# Nanobody swaps on the HIT domain-containing protein from Patescibacteria group

The binder covers a mostly nonpolar patch of the target: one face of a helix near the start of the chain, and the loops that gather around it. Isoleucines, valines and prolines make up much of this surface, with a few charged residues among them. The target is a HIT domain-containing protein from the Patescibacteria group, and the binder is a nanobody. Every structure and every binding outcome described here is computed; none has been measured at the bench.

Target sequence: MENCIFCKIVKKEIPCVKVYEDENFLAFLDIEPVMDGHLLIIPKEHVVWMQDAEDETISEIFKLSKKLMHAQKISLGCDYVVISVVGKDVPHFHVHLIPRLLNDKFSNWPTKKYQGEEANKIAEKISSAL

Starting nanobody: QVQLQESGGGLVQAGGSLRLSCAASGSVFSIFVMGWYRQAPGKEREFVAGIFEYGVITYADSVKGRFTISRDNDTVYLQMNSLKPEDTAVYYCAAHLVRREGGWRIETYWGQGTQVTVSS

Predicted starting complex, target first:
């Protein structure tokens, strides 16, 4: 919280390029975008991970994402918008909205292949922890 | 350990111009965003203009079209045109540093302020 850059942005202590704000949420441009119009949506309340957020917050941020994706498509002319939740760099729950073109040169995630029984064993480990 | 040195304040008549500058020294980490804030008597400090490391600029609505921020390395400038009595305030330079090791950590440094007085 004290050292969280997104909390400081909410408090207006650090500037942002704001796109949307309401009582509970703020959306602003990622300053190091993947593509033009790359947005970040955050709850104003400090929560580190998505799984730590209240169910209502999770529901509302995704409804807001839908609204913002529509605005991105209309205003930027992108073909679709990628939604991603990544928490490594800033420990404040944030949703990425990344505009994309069907033919853009941005590569997909690096991938690997499973070998032997790796896939089955991993699936079982995940299912067993539910 | 970051020191900010402001200059360029003063007295000017309404409609006039001033240029503020702020040099940062002693920084060990890249300065993520530098900016100007102002505080009029009896009011809270408010954001005026900011410029990010990569050159993205943002302004408060009250100064858009009149003020221009620019940056040269660790020195930031604020060109203030068409000044109004309402712009009278102490102007503070701020530098927001980000440590990216093990997650983003923010640290803010402030200058001592420079007085800008706009007479009618």
């Amino acid at each position: 919280m004290e050292n969280c850059i997104f909390c400081k942005i909410v408090k207006k202590e650090i500037p942002c390029v704001k796109v949307y704000e309401d009582e509970n949420f703020l959306a602003f441009l990622d300053i190091e975008p993947v593509m033009d119009g790359h947005l970040l949506i955050i709850p104003k309340e400090h929560v580190v991970w998505m799984q730590d957020a209240e169910d209502e917050t999770i529901s509302e941020i995704f409804k807001l994402s839908k609204k913002l994706m529509h605005a991105q498509k209309i205003s930027l002319g992108c073909d679709y918008v990628v939604i991603s939740v990544v928490g490594k760099d800033v420990p404040h729950f944030h949703v990425h909205l990344i505009p994309r073109l069907l033919n853009d040169k941005f590569s997909n995630w690096p991938t690997k292949k499973y070998q032997g029984e790796e896939a089955n064993k991993i699936a079982e480990k995940i299912s067993s922890a539910l | 350990q970051v020191q900010l040195q402001e200059s360029g304040g003063g007295l000017v008549q309404a409609g006039g111009s001033l240029r503020l500058s702020c040099a940062a020294s002693g920084s060990v980490f890249s300065i993520f965003v530098m900016g100007w804030y102002r505080q009029a008597p009896g009011k809270e400090r408010e954001f005026v203009a900011g410029i990010f490391e990569y050159g993205v600029i943002t302004y408060a609505d009250s100064v858009k079209g009149r003020f221009t921020i620019s940056r040269d390395n660790d020195t930031v400038y604020l060109q203030m045109n068409s000044l109004k009595p309402e712009d009278t305030a102490v102007y503070y330079c701020a530098a927001h540093l980000v440590r990216r090791e093990g997650g983003w950590r923010i640290e803010t440094y402030w200058g001592q302020g420079t007085q800008v007085t706009v007479s009618s």

Residues are numbered sequentially along each chain. On the target, I5 and K8 lie in the helix, while N3, E13, I14, P15, I31, E32, D89 and V90 lie in loops. In the starting nanobody, F32 and V33 (CDR1) rest on I5, I31 and P15. F52, V56 and T58 (CDR2) cover P15 and I31, and Y54 meets E32. In CDR3, H96 touches I14, R100 forms a salt bridge with E32, W104 sits against I5, D89 and V90, and I106 lies over I5, K8 and I14.

Round 1. The swap V56->I, in CDR2, is predicted to be tolerated, with no clear change in affinity, so the parent sequence stays as it is. V56 rests on target I31. The isoleucine makes only light contact with I31 and V17, while the binder's Y37 gains contact with E13. Both side chains are nonpolar and close in size, which probably explains the small effect.

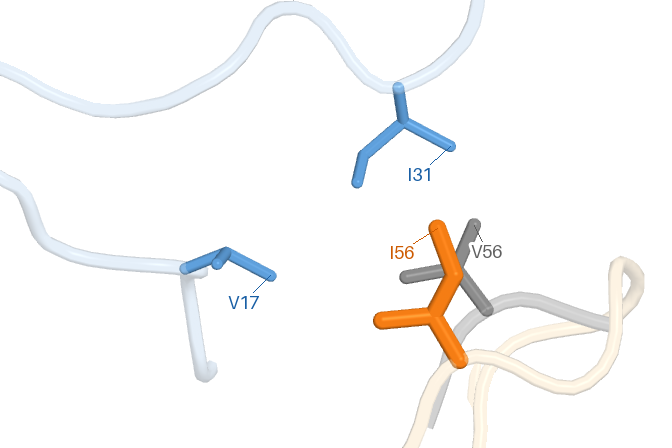
V56->I beside target residues V17 and I31, with the old side chain in gray, the new one in orange and the target in blue. The close-ups each come from a single predicted structure, whose polar contacts are dashed; the discussion ignores those that don't recur across predictions.

Round 2. I106->V, near the end of CDR3, is predicted to be advantageous, and it becomes part of the parent sequence. Valine keeps the contacts isoleucine had with target I5, K8 and I14. Nearby, W104 loses a backbone-to-backbone hydrogen bond with D89. The listed contacts therefore don't explain the gain; they show only that a slightly smaller nonpolar side chain still covers this spot.

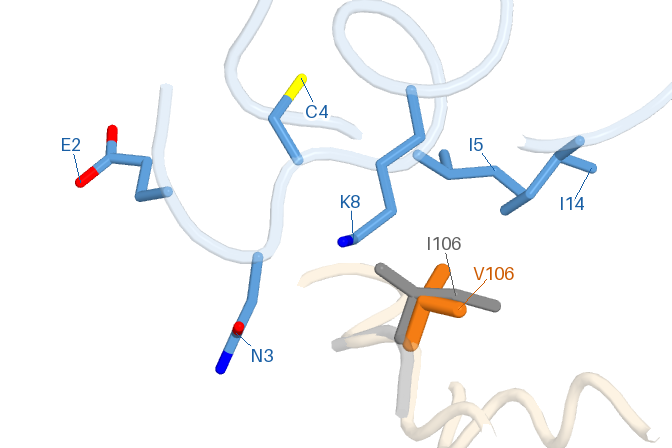
I106->V among target residues E2, N3, C4, I5, K8 and I14.

Round 3. With R99->D + R105->K, both in CDR3, predicted affinity rises, and the pair is carried forward. Position 99 has no steady target contact before or after. At 105, arginine only grazes target N3, whereas lysine settles against it. V106 also gains a backbone-to-backbone hydrogen bond with N3, and F32 gains contact with I5. The extra contacts fit the gain, but the two swaps are not tested apart.

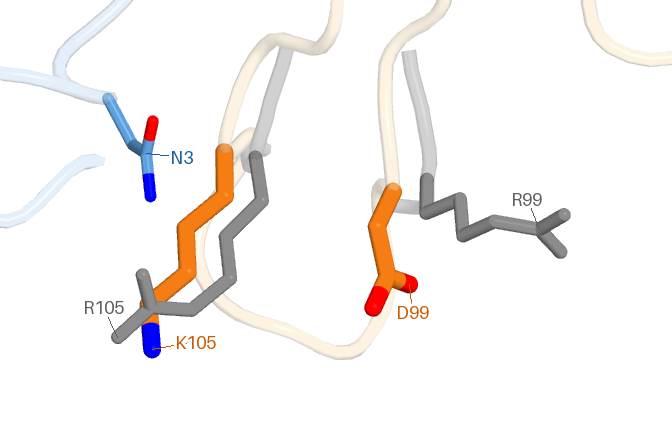
R99->D and R105->K, with target residue N3.

Round 4. F52->L, in CDR2, is predicted to be damaging, and the parent sequence is kept. Both side chains touch target P15 and I31, and Y54 even gains a hydrogen bond to E32, so the contact list does not show the cause. One likely factor is that leucine lacks the broad aromatic ring phenylalanine lays on this nonpolar surface.

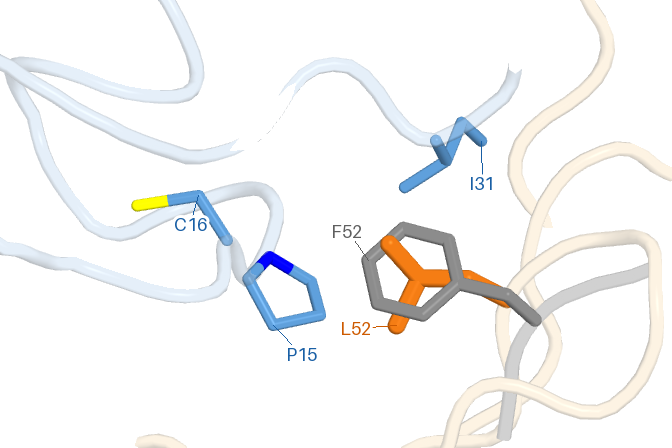
F52->L near target residues P15, C16 and I31.

Round 5. Y54->N + H96->F, in CDR2 and CDR3, leaves predicted affinity about level, and the pair is not adopted. Y54 only brushes E32, while N54 makes a side-chain hydrogen bond to the backbone of I31. H96 gives up its hydrogen bond to the backbone of E13, but F96 lies against both E13 and I14. Gains and losses may roughly cancel.

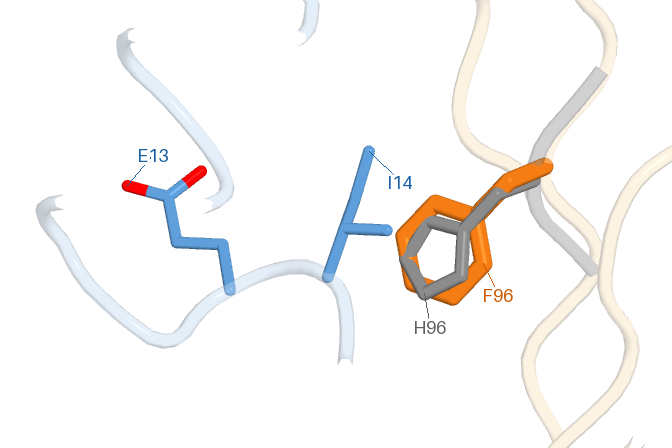
H96->F beside target residues E13 and I14.

Round 6. F52->V + Y54->K + V106->S weakens the modelled interaction severely, and the parent sequence stands. V52 keeps I31 but loses P15. K54 now lies against E32, a pairing of opposite charges. S106 keeps its backbone bond with N3 and adds hydrogen bonds to K8, yet loses I5 and I14. Polar serine is probably a poor replacement beside those isoleucines, though the three swaps can't be separated.

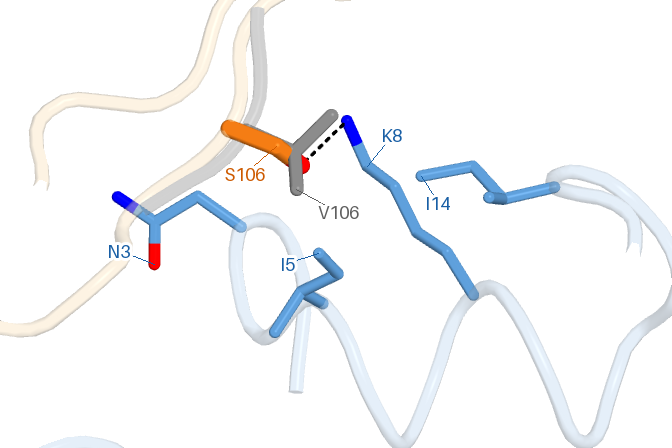
V106->S with target residues N3, I5, K8 and I14.

Round 7. V33->L, in CDR1, is predicted to be neutral, and the parent sequence does not change. Valine and leucine both rest on target P15. The one listed loss is elsewhere: H96 no longer hydrogen-bonds to the backbone of E13. Exchanging one modest nonpolar side chain for another seems to matter little here.

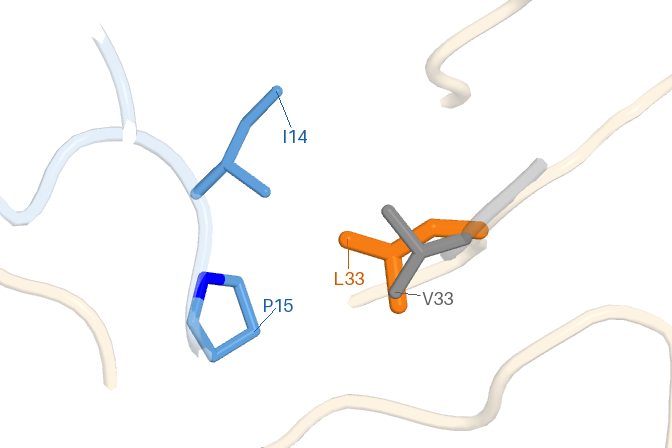
V33->L near target residues I14 and P15.

Round 8. T58->W + H96->Y + R100->L is predicted to be strongly damaging, and none of it is kept. In the parent sequence, T58 touches P15, H96 touches I14 and bonds to the backbone of E13, and R100 holds its salt bridge with E32. The model finds no placement of the new version it can trust, so its contacts can't be read. Leucine has no charge to offer E32, which may contribute, but the blame can't be divided.

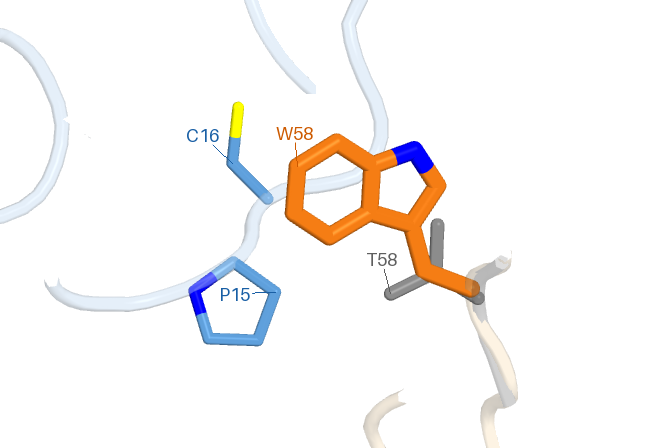
T58->W laid onto the earlier design's pose, near target residues P15 and C16.

Round 9. With V33->W, in CDR1, predicted affinity falls, and the parent sequence is retained. Tryptophan still rests on target P15, but F52 loses its own contact with that proline. E53 also moves away from E32, which should ease a repulsion between like charges rather than cause harm. The large side chain probably crowds its neighbours.

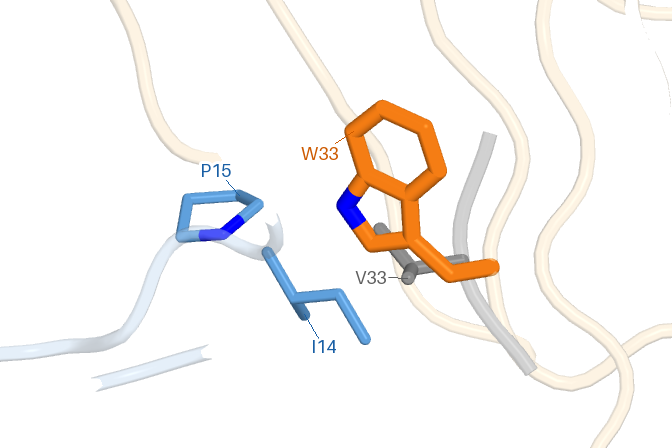
V33->W near target residues I14 and P15.

Round 10. Y54->N + T58->V + H96->F makes the modelled interaction stronger, and all three swaps enter the parent sequence. N54 hydrogen-bonds to the backbone of I31, F96 covers E13 and I14, and V58 stays on P15 as threonine did. Round 5 tested the other two swaps on the same parent sequence without a clear gain, so T58->V appears to make the difference in this setting. A nonpolar side chain plausibly suits proline better than threonine's hydroxyl.

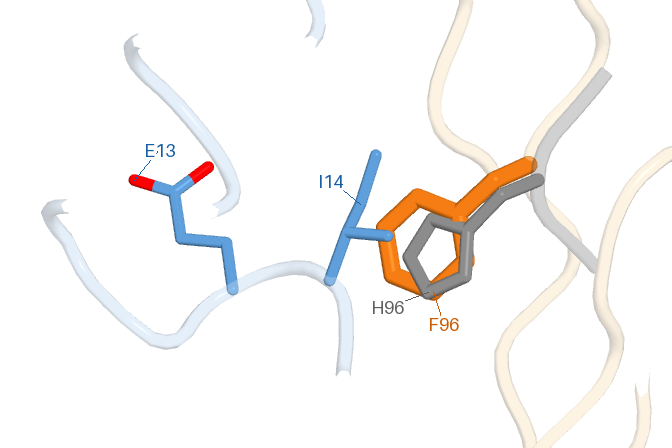
H96->F beside target residues E13 and I14.

Round 11. N54->Y + V58->T + K105->R is predicted to be damaging, and the parent sequence is unchanged. Y54 touches E32 but gives up the hydrogen bond to the backbone of I31. T58 still meets P15, and R105 still meets N3. W104 gains contact with E32, while F32 loses I31. The lost hydrogen bond and the more polar side chain at 58 may both count, but the shares are unknown.

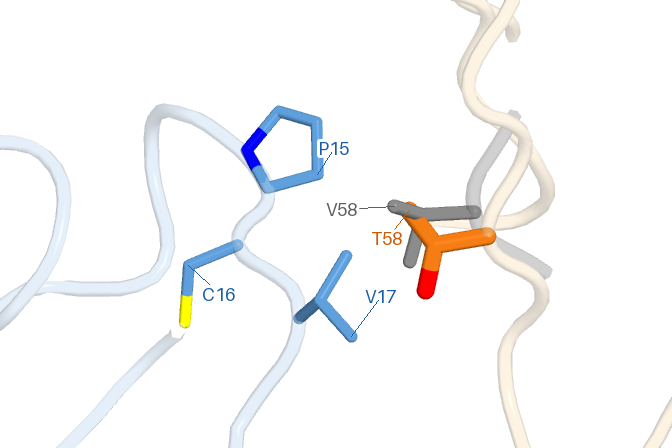
V58->T near target residues P15, C16 and V17.

Round 12. F52->L + F96->G + K105->N causes a large predicted loss, and the parent sequence is kept. L52 loses P15 and only skims I31, and V56 loses I31 as well. G96 has no steady contact where phenylalanine covered E13 and I14. N105 still touches N3. Removing two aromatic side chains probably uncovers much nonpolar surface, though no single swap can be blamed.

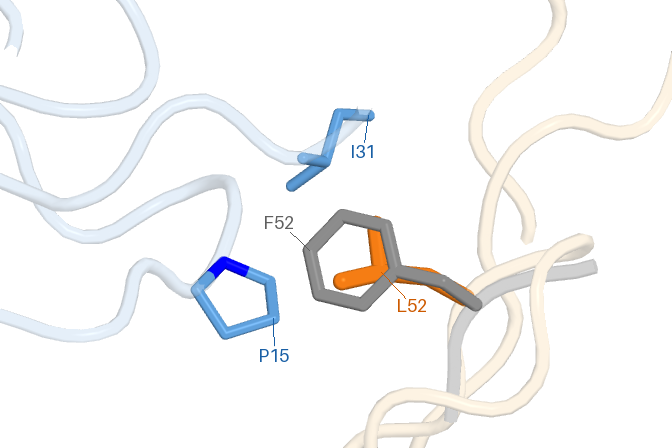
F52->L near target residues P15 and I31.

Round 13. V56->I, now tried in the newer parent sequence, is predicted to be tolerated and leaves affinity about where it was, so it is not adopted. Valine and isoleucine both rest on I31, and no other contact shifts. As in round 1, the extra carbon seems to bring neither clear benefit nor clear harm.

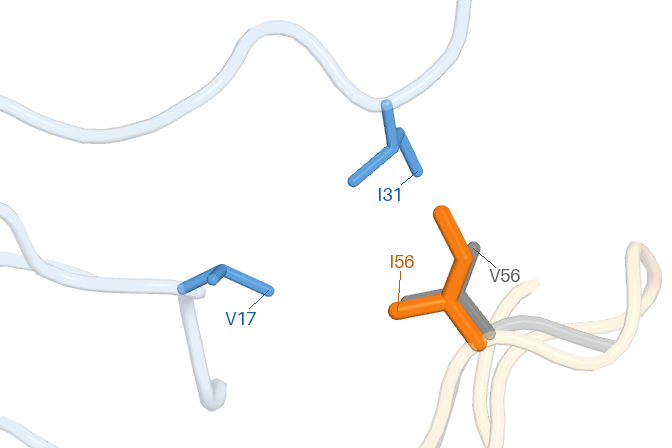
V56->I near target residues V17 and I31.

Round 14. G103->I + W104->H + V106->L, all in CDR3, is predicted to be severely damaging, and the parent sequence remains. I103 gains contact with P91. H104 keeps D89, with a backbone-to-backbone hydrogen bond, but loses I5 and V90. L106 keeps its side-chain contacts but not the backbone bond with N3, and K105 leaves N3 too. Histidine's smaller, more polar ring probably covers less nonpolar surface, but the swaps act together.

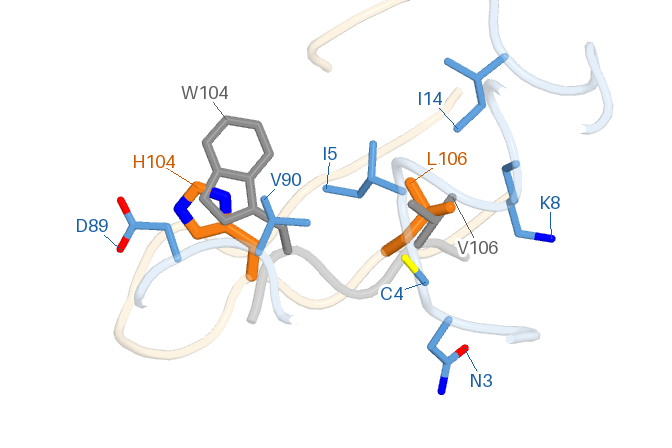
W104->H and V106->L among target residues N3, C4, I5, K8, I14, D89 and V90.

Round 15. With G50->Y + F52->V + F96->L, predicted affinity falls steeply, and nothing is carried forward. Y50 gains a hydrogen bond to the backbone of P15 and touches P15 and I31. Against that, V52 and L96 lose P15 and E13 respectively, V33 and V58 also leave P15, and F32 leaves I5. A bulky tyrosine in place of glycine may push its neighbours aside, but its effect is not isolated.

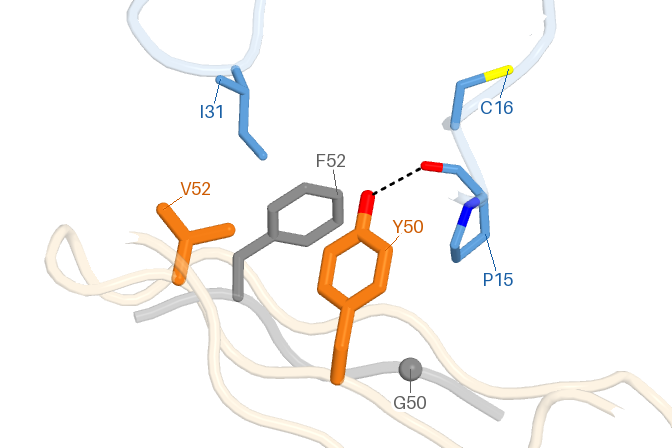
G50->Y and F52->V near target residues P15, C16 and I31.

Round 16. F96->L + W104->Y, both in CDR3, weakens the modelled interaction greatly, and the parent sequence stays. L96 keeps I14 but loses E13, and Y104 keeps D89 and V90 but loses I5. E53 also moves away from the like-charged E32, which should not hurt. Both new side chains are smaller and probably cover less, but which one costs more is unresolved.

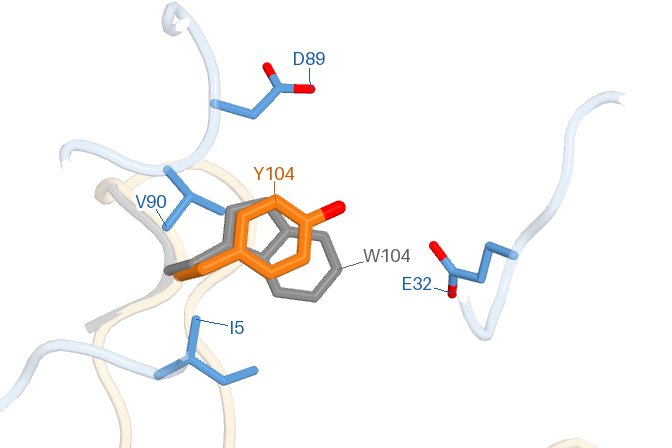
W104->Y with target residues I5, E32, D89 and V90.

Round 17. F52->L, tested alone in the newer parent sequence, is again predicted to be damaging, and it is dropped. Leucine keeps I31 but loses P15. N54 gains contact with I31 while V56 loses it. Here the contacts agree with the outcome: the smaller, non-aromatic side chain probably covers the proline less well.

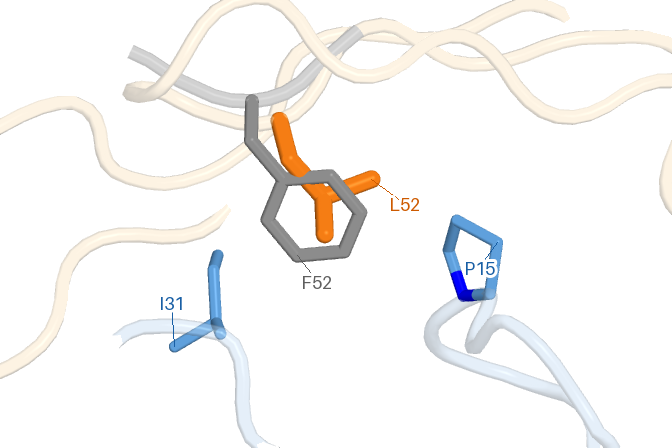
F52->L near target residues P15 and I31.

Round 18. V106->Y, a single swap in CDR3, is predicted to be highly damaging, and the parent sequence is unchanged. Tyrosine still touches K8 and I14 but loses I5 and the backbone bond with N3, and K105 loses N3 as well. A large aromatic side chain is probably too bulky for a place that valine fills.

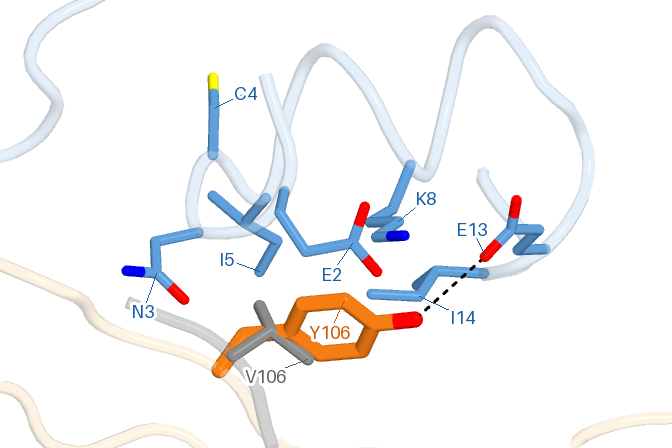
V106->Y among target residues E2, N3, C4, I5, K8, E13 and I14.

The best design overall is the one adopted in round 10. It carries Y54->N, T58->V, H96->F, R99->D, R105->K and I106->V, and its predicted affinity is far above that of the starting nanobody.

Final nanobody: QVQLQESGGGLVQAGGSLRLSCAASGSVFSIFVMGWYRQAPGKEREFVAGIFENGVIVYADSVKGRFTISRDNDTVYLQMNSLKPEDTAVYYCAAFLVDREGGWKVETYWGQGTQVTVSS

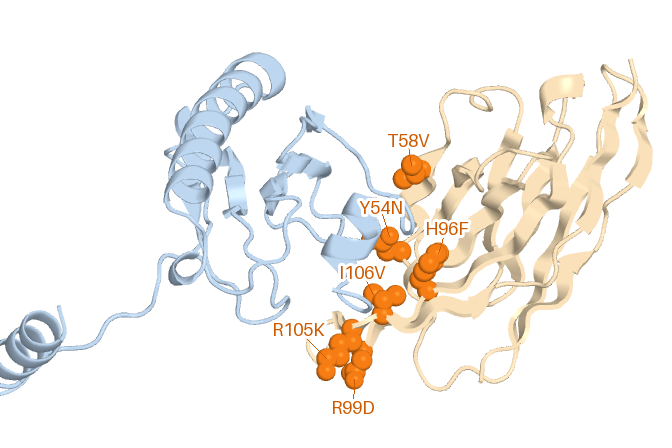
The whole final complex, with the target in pale blue, the binder in pale orange and the side chains that differ from the start as orange spheres.

## What this target wants from a binder

The predictions favor nonpolar cover over I5, I14, P15 and I31, with a few polar contacts at the edges. The firmest lesson is at 52: phenylalanine is preferred over leucine, which loses ground alone in two parent sequences. Position 106 favors valine. Isoleucine is somewhat worse and tyrosine much worse, while serine and leucine appear only in poor combinations. Position 33 accepts valine or leucine but not tryptophan, and 56 accepts valine or isoleucine.

Other preferences are less certain. Valine at 58 looks better than threonine against P15. Phenylalanine at 96 and tryptophan at 104 belong to the best design, and smaller replacements there appear only in damaging combinations. Asparagine at 54 can bond to the backbone of I31, and lysine at 105 can rest on N3, but neither is tested alone. R100 is best kept for its salt bridge with E32, although its loss is seen only alongside other swaps.

What the predictions advise against is shrinking the aromatic side chain at 52, or forcing large ones into 33 and 106. Added contacts are not enough by themselves: several swaps gain one and still lose predicted affinity.